The binder covers a patch of bacterial 3-dehydroquinate dehydratase where exposed aromatic side chains sit beside arginine-rich loops. It meets this surface with three helices and a connecting loop.

Target sequence: MAGSRYILLVNGPNLNRLGVRRPDVYGAETLADIRRRVEQVTRAYGVEVRAFQSNHEGAIIDFLQAEGPGALGLIINPGALGHYGWALRDCLEDIHIPAVEVHISNVHKREPFRHQLVLAGVVTGQVVGLGTYGYEAAARYLMALCTGAGDGTQSEASTQPKASTQPEAGSETS

Starting binder: GLSEEEELELRAKKLIKKQVKDTMEDSEEEYGDELTEEEKKEQEKEARESLEDAFKRYGKEFLEKLEELLSQ

Folding the sequences together gives this model.
């Protein structure tokens, strides 16, 4: 689509408390600070950031359903939803966009039974334990992906110009 | 005895209760005392309802997947 180019930045339950809680664990950066750092990465590529935070899985799903299909990718720190967000897992699988799951702390240093991250099987990759830098790392990955900077395997822009110029697939063969 | 469906629902109730408890304990380690009691109750309710809805949607498949993840 030739319109606005954007990625999504989504934070789950209680992450709106970043910067005021346990700075020895999470650092002093707020979600606003994190958004600004992600925007500094994406600005060079002309890509906007659409951010959303909620304590409610349904609200996050609604946001992803509305904004996900047009996005270049997703950065998501699910917070506690990483342990119980099965509906969110289904949502991510359905929107078919690159997704990077971020965790500020290293969840694998906790007790083993708390290692389950229900999104792990549907996201593109994970960045864990690198503090708020993980969001910046995720942003850099998404920018590399959408520019084809990973070598010469660029998308063939002219091979899939499926935009609004094609009529619907009105051939009903049944 | 209980029907197969009733046994499945009892199994689901037990697993959901365990997962909610584990989620709340993990949140306590991540967020500490920054949450009010009301916020904790809301998070617990959200977790329970989300897992109950997953069971309604996927049934036995959900339980098998949840048990698989718990064994990692």
């Amino acid at each position: 689509m030739a319109g606005s180019r954007y990625i999504l930045l989504v934070n789950g339950p209680n992450l709106n408390r970043l910067g005021v809680r346990r700075p020895d664990v999470y650092g002093a950066e707020t979600l606003a600070d994190i958004r600004r750092r992600v925007e500094q990465v994406t600005r060079a590529y002309g890509v906007e950031v659409r951010a959303f935070q909620s304590n409610h899985e349904g609200a996050i799903i609604d946001f992803l359903q509305a904004e996900g299909p047009g996005a270049l990718g997703l950065i998501i720190n699910p917070g506690a939803l990483g342990h119980y967000g099965w509906a969110l897992r289904d949502c991510l699988e359905d929107i078919h966009i690159p997704a990077v799951e971020v965790h500020i702390s290293n969840v694998h240093k906790r007790e083993p039974f708390r290692h389950q991250l229900v999104l792990a099987g549907v996201v593109t990759g994970q960045v864990v334990g690198l503090g708020t830098y993980g969001y910046e790392a995720a942003a850099r990955y998404l920018m590399a992906l959408c520019t084809g900077a990973g070598d010469g395997t660029q998308s063939e822009a002219s091979t899939q110009p499926k935009a609004s110029t094609q009529p619907e697939a009105g051939s009903e063969t049944s | 005895g209980l029907s197969e469906e009733e046994e499945l629902e009892l199994r689901a109730k037990k697993l959901i209760k365990k997962q909610v408890k584990d989620t709340m304990e993990d949140s306590e380690e991540e967020y500490g005392d920054e949450l009010t009691e009301e916020e904790k109750k809301e998070q617990e309710k959200e977790a329970r309802e989300s897992l109950e809805d997953a069971f309604k949607r996927y049934g036995k498949e959900f339980l098998e997947k949840l048990e698989e993840l718990l064994s990692q």

Nothing here is measured: the structures are predicted, and each mutation's effect is inferred from how a model rates the interface. Each design is built on the current lead, initially the starting binder, and compared with it.

## Design 1: Q43R+E46D+L69A

In helix 2, binder Q43 and E46 hydrogen-bond to target N14 and H56, respectively, while L69 in helix 3 rests against target W86. The triple mutant ranks far lower and has no reliable binding geometry. Shortening two contacting side chains and charging a third offers several possible causes.

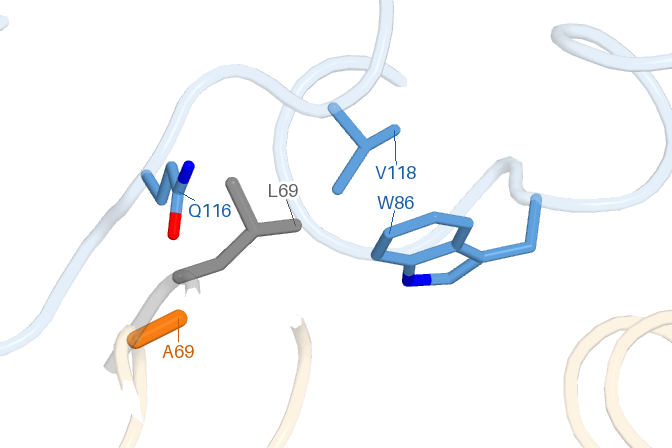
L69A near target W86, Q116 and V118, with the old side chain gray, the new one orange and target residues blue. These views use one predicted model apiece and draw its polar contacts as dashes; the discussion ignores those that don't recur across predictions.

## Design 2: E46Q

Binder E46 both hydrogen-bonds to and leans on target H56. With glutamine there, the modelled interaction is essentially unchanged. Q46 keeps both contacts and adds a hydrogen bond to the target's N55 backbone, while binder D26 loses its salt bridge to target R110. The charge at 46 seems dispensable.

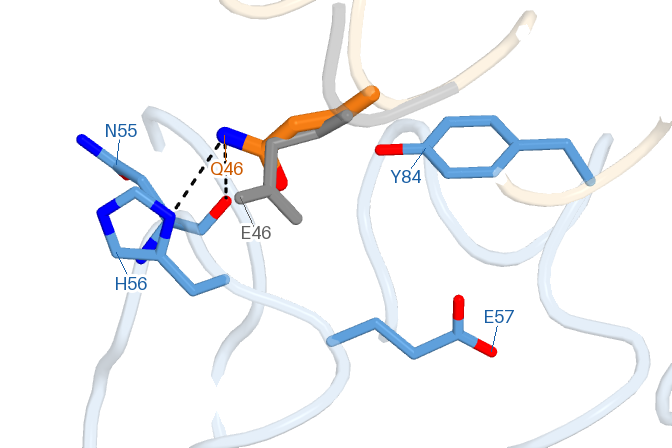
E46Q with target N55, H56, E57 and Y84.

## Design 3: E25I+S50M+K65R

Binder E25 has no consistent partner, S50 hydrogen-bonds to target E57 and the Y84 backbone, and K65 lies against target W86. These mutations are predicted to weaken binding, and the binder's placement becomes uncertain. Methionine cannot replace the serine hydroxyl, a plausible but unisolated cause.

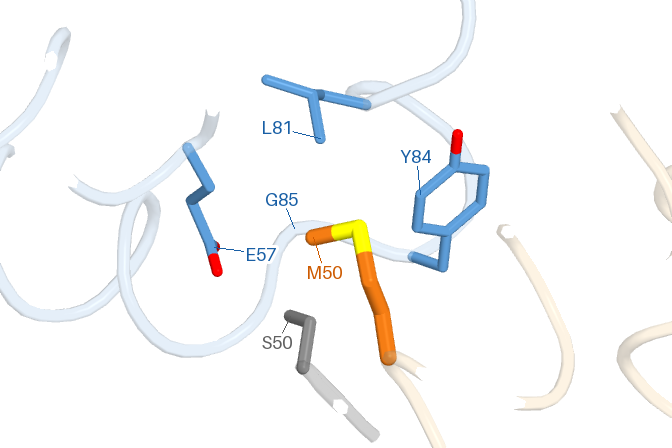
S50M with target E57, L81, Y84 and G85.

## Design 4: L51M

L51, in binder helix 2, sits against target Y84. The mutant ranks level with the current lead. Methionine covers the same ring, suggesting that either hydrophobic side chain serves. Elsewhere, binder E34 gains a salt bridge to target R22.

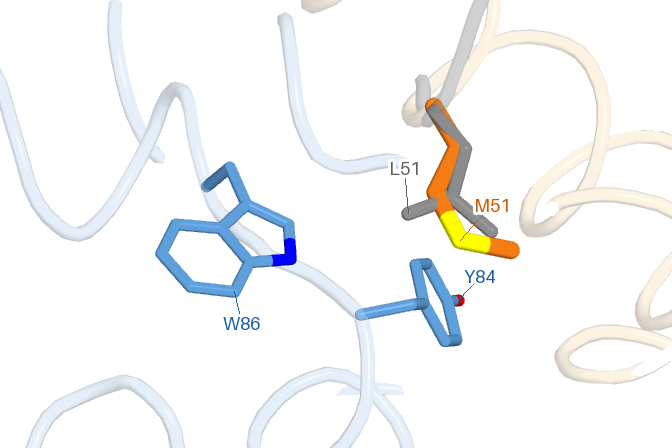
L51M with target Y84 and W86.

## Design 5: F62L

Binder F62, in helix 3, contacts target W86. Leucine makes no appreciable difference to predicted binding. It still meets the indole, now joined by binder L66, so an aromatic ring appears unnecessary at 62.

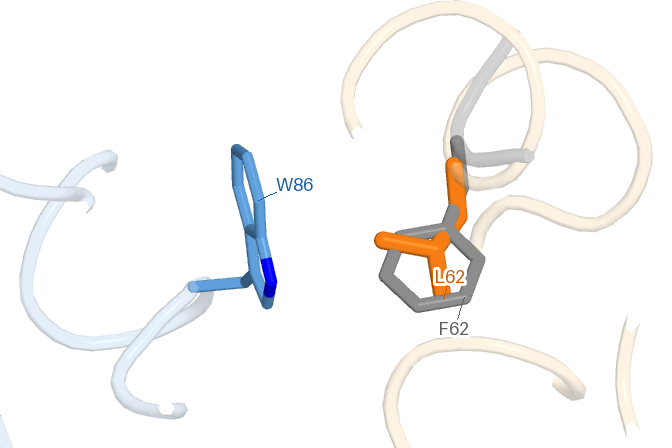
F62L beside target W86.

## Design 6: D22N+E25K+E46K

Binder D22 touches target F113, E25 lacks a regular contact, and E46 engages target H56. The combination underperforms in silico, with no dependable docking arrangement. Trading three acids for an amide and two lysines may suit this arginine-rich surface poorly.

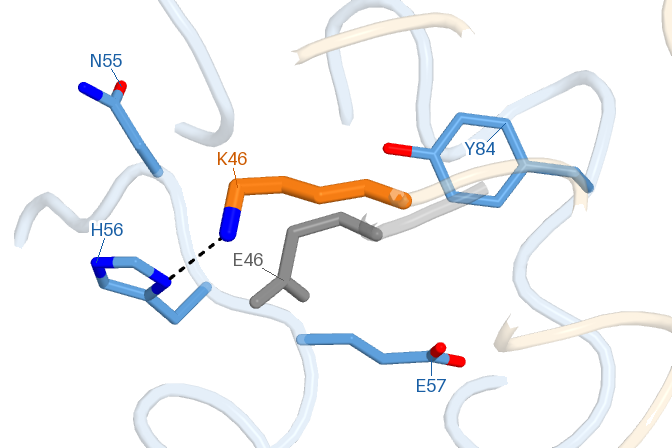
E46K with target N55, H56, E57 and Y84.

## Design 7: E34V

E34, in the binder's loop, lies along target R21. The modelled interaction holds steady with valine, which touches target R17 as well as R21. Binder Y31 loses its hydrogen bond to the target's P13 backbone. Position 34 apparently needs no acid.

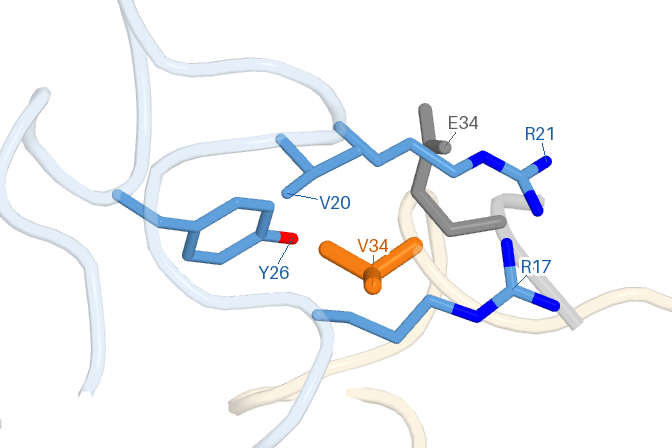
E34V with target R17, V20, R21 and Y26.

## Design 8: E30L+E39W+L70T

Binder E30 hydrogen-bonds to target S105 and Y26 and pairs with R110. Binder E39 pairs with target R17, and L70 grazes target Q116. The mutations are predicted to destabilize the complex, leaving its geometry unresolved. Removing two salt-bridging acids is a likely cause.

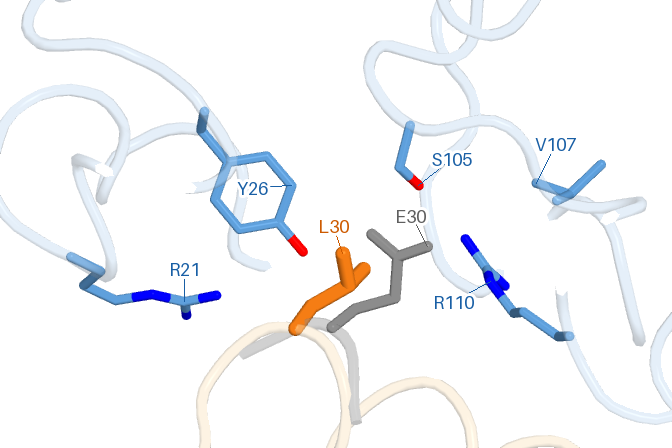
E30L overlaid on the earlier design's pose, with target R21, Y26, S105, V107 and R110.

## Design 9: L35I+S50T+L51A

Binder L35, in the loop, rests on target N14. S50 and L51 both contact target Y84, with S50 also bonding to E57. The modelled interaction gets much weaker, and no trustworthy placement emerges. Branching at 50 and truncation at 51 could spoil the fit around Y84, though L35I may contribute.

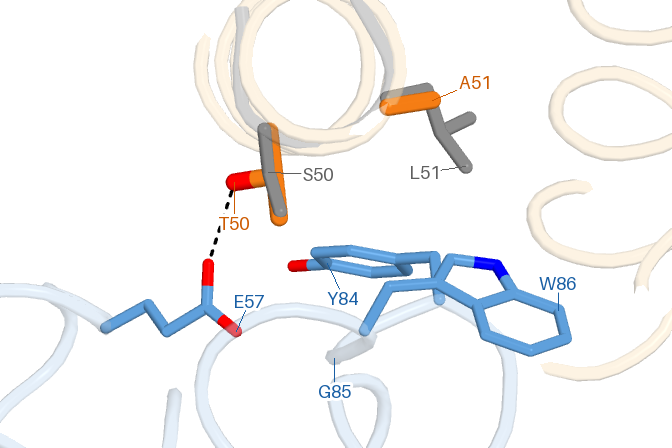
S50T+L51A with target E57, Y84, G85 and W86.

## Design 10: L35D+Q43K+F62N

Binder L35 and Q43 both engage target N14, and F62 meets target W86. This design falls far below the current lead in silico, without a credible binding mode. Two hydrophobic contacts turn polar, and 43 becomes positive, as in design 1. Any of these could be responsible.

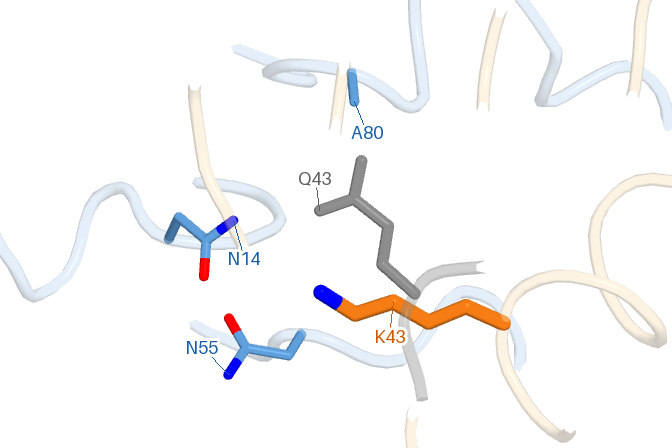
Q43K with target N14, N55 and A80.

## Design 11: A54H

A54, in binder helix 2, only just reaches target W86. Histidine is predicted to strengthen binding greatly, and this design becomes the current lead. H54 lies against W86, as binder L66 now does, although binder Y58 loses its hydrogen bond to target D90. The imidazole probably fills space beside the indole that a methyl group leaves open.

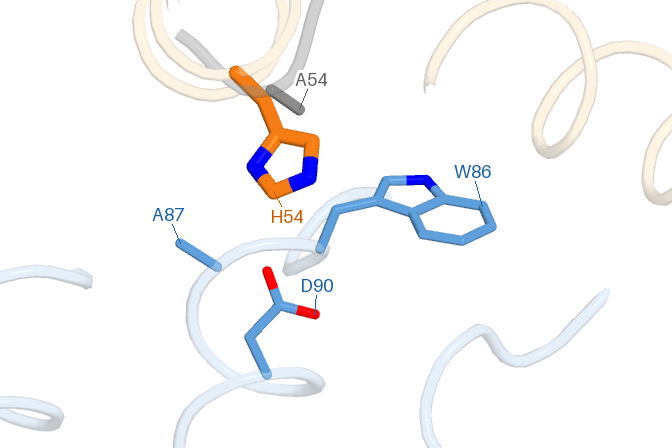
A54H with target W86, A87 and D90.

## Design 12: E34R+K65E+L66W

In the current lead, binder E34 touches target R21 and Y26, its backbone hydrogen-bonding to R21. Binder K65 and L66 both meet target W86. Together the mutations rank higher, and all three are carried forward.

R34 retains those contacts and adds target R22. E65 and W66 stay on W86, and E65 forms a salt bridge with target R89. Binder D26 and Q43 stop packing against target H83 and A80, respectively. Better charge pairing and more aromatic surface could both help, but no mutation can be credited individually.

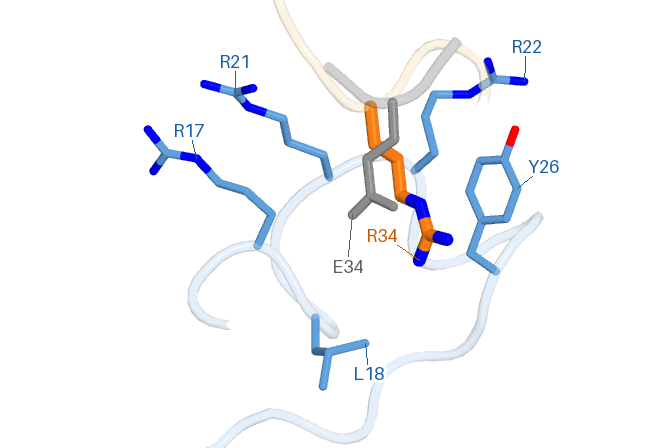
E34R with target R17, L18, R21, R22 and Y26.

## Design 13: Q19F

Binder Q19, in helix 1, now only brushes target H83 and Y84. Phenylalanine is predicted to destabilize the complex substantially. It does contact both rings, but binder D26 and D33 lose hydrogen bonds to target H83 and Y26, respectively, and binder E29 leaves target R110. The added bulk may shift helix 1, costing more than it gains.

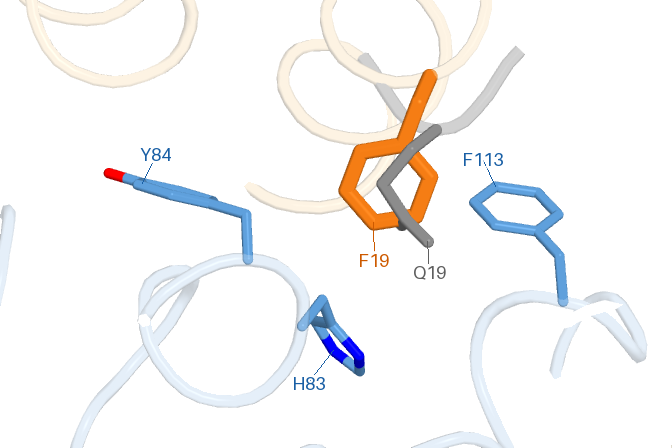
Q19F with target H83, Y84 and F113.

## Design 14: L70I

Near the binder's C-terminus, L70 skims target R114 and Q116. The ranking hardly moves. Isoleucine keeps only a glancing contact with Q116, consistent with a peripheral position.

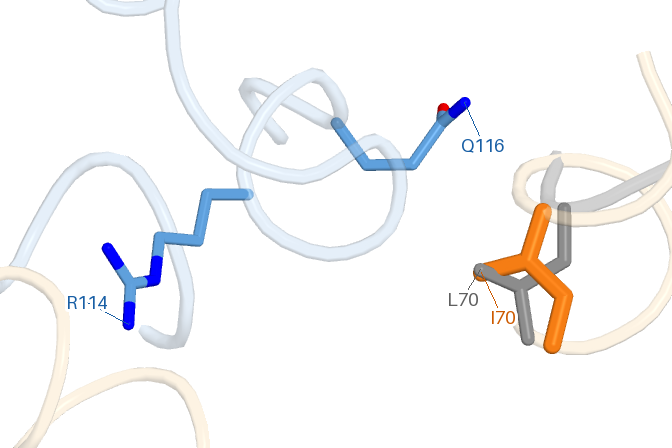
L70I with target R114 and Q116.

## Design 15: Y31W

Binder Y31, at the end of helix 1, hydrogen-bonds to the target's P13 backbone and lies against N14. Tryptophan outperforms it in silico and is kept. W31 gives up the hydrogen bond but spans target N14, L15 and L18. Covering those leucines probably outweighs the lost hydroxyl.

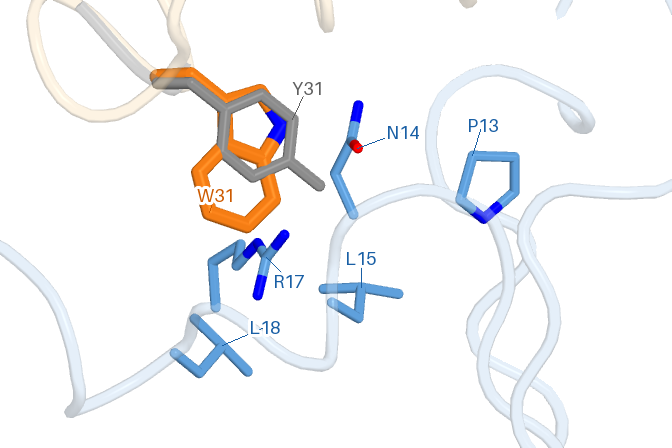
Y31W with target P13, N14, L15, R17 and L18.

## What the target wants

The best design carries Y31W+E34R+A54H+K65E+L66W and ranks far above the starting binder, with a confidently predicted interface.

Final binder: GLSEEEELELRAKKLIKKQVKDTMEDSEEEWGDRLTEEEKKEQEKEARESLEDHFKRYGKEFLEEWEELLSQ

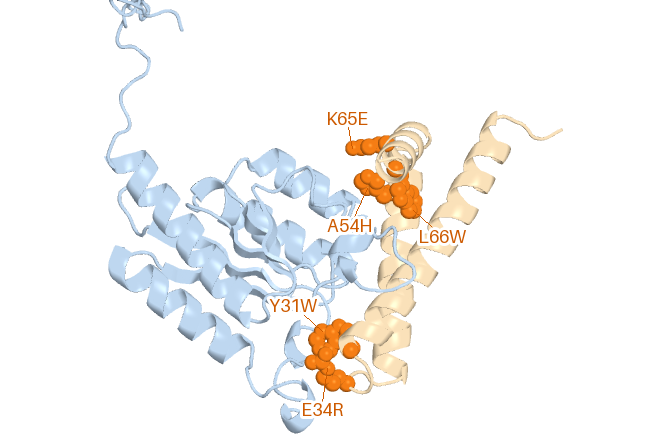
The final complex, with the target pale blue, the binder pale orange and side chains that differ from the start as orange spheres.

The predictions favor enclosing target W86 with binder H54, F62, E65, W66 and L69, and covering target L15 and L18 with W31. Histidine at 54 and tryptophan at 31 have the clearest individual support. Target Y84 is held by binder T23, A47, S50 and L51. Methionine at 51 and leucine at 62 were tolerated in the starting binder.

Around these rings, the models favor acids facing target arginines: binder D26 and E30 at R110, D33 at R22, E39 at R17 and R21, and E65 at R89. Polar binder residues Q43, E46 and S50 supply hydrogen bonds to target N14, H56 and E57, with glutamine also acceptable at 46. Positions 34 and 70 appear more permissive.

The predictions argue against phenylalanine at 19. More tentatively, since these mutations came in groups, they disfavor a positive charge at 43, larger residues at 50, stripping away interface acids, and making hydrophobic contacts small or polar.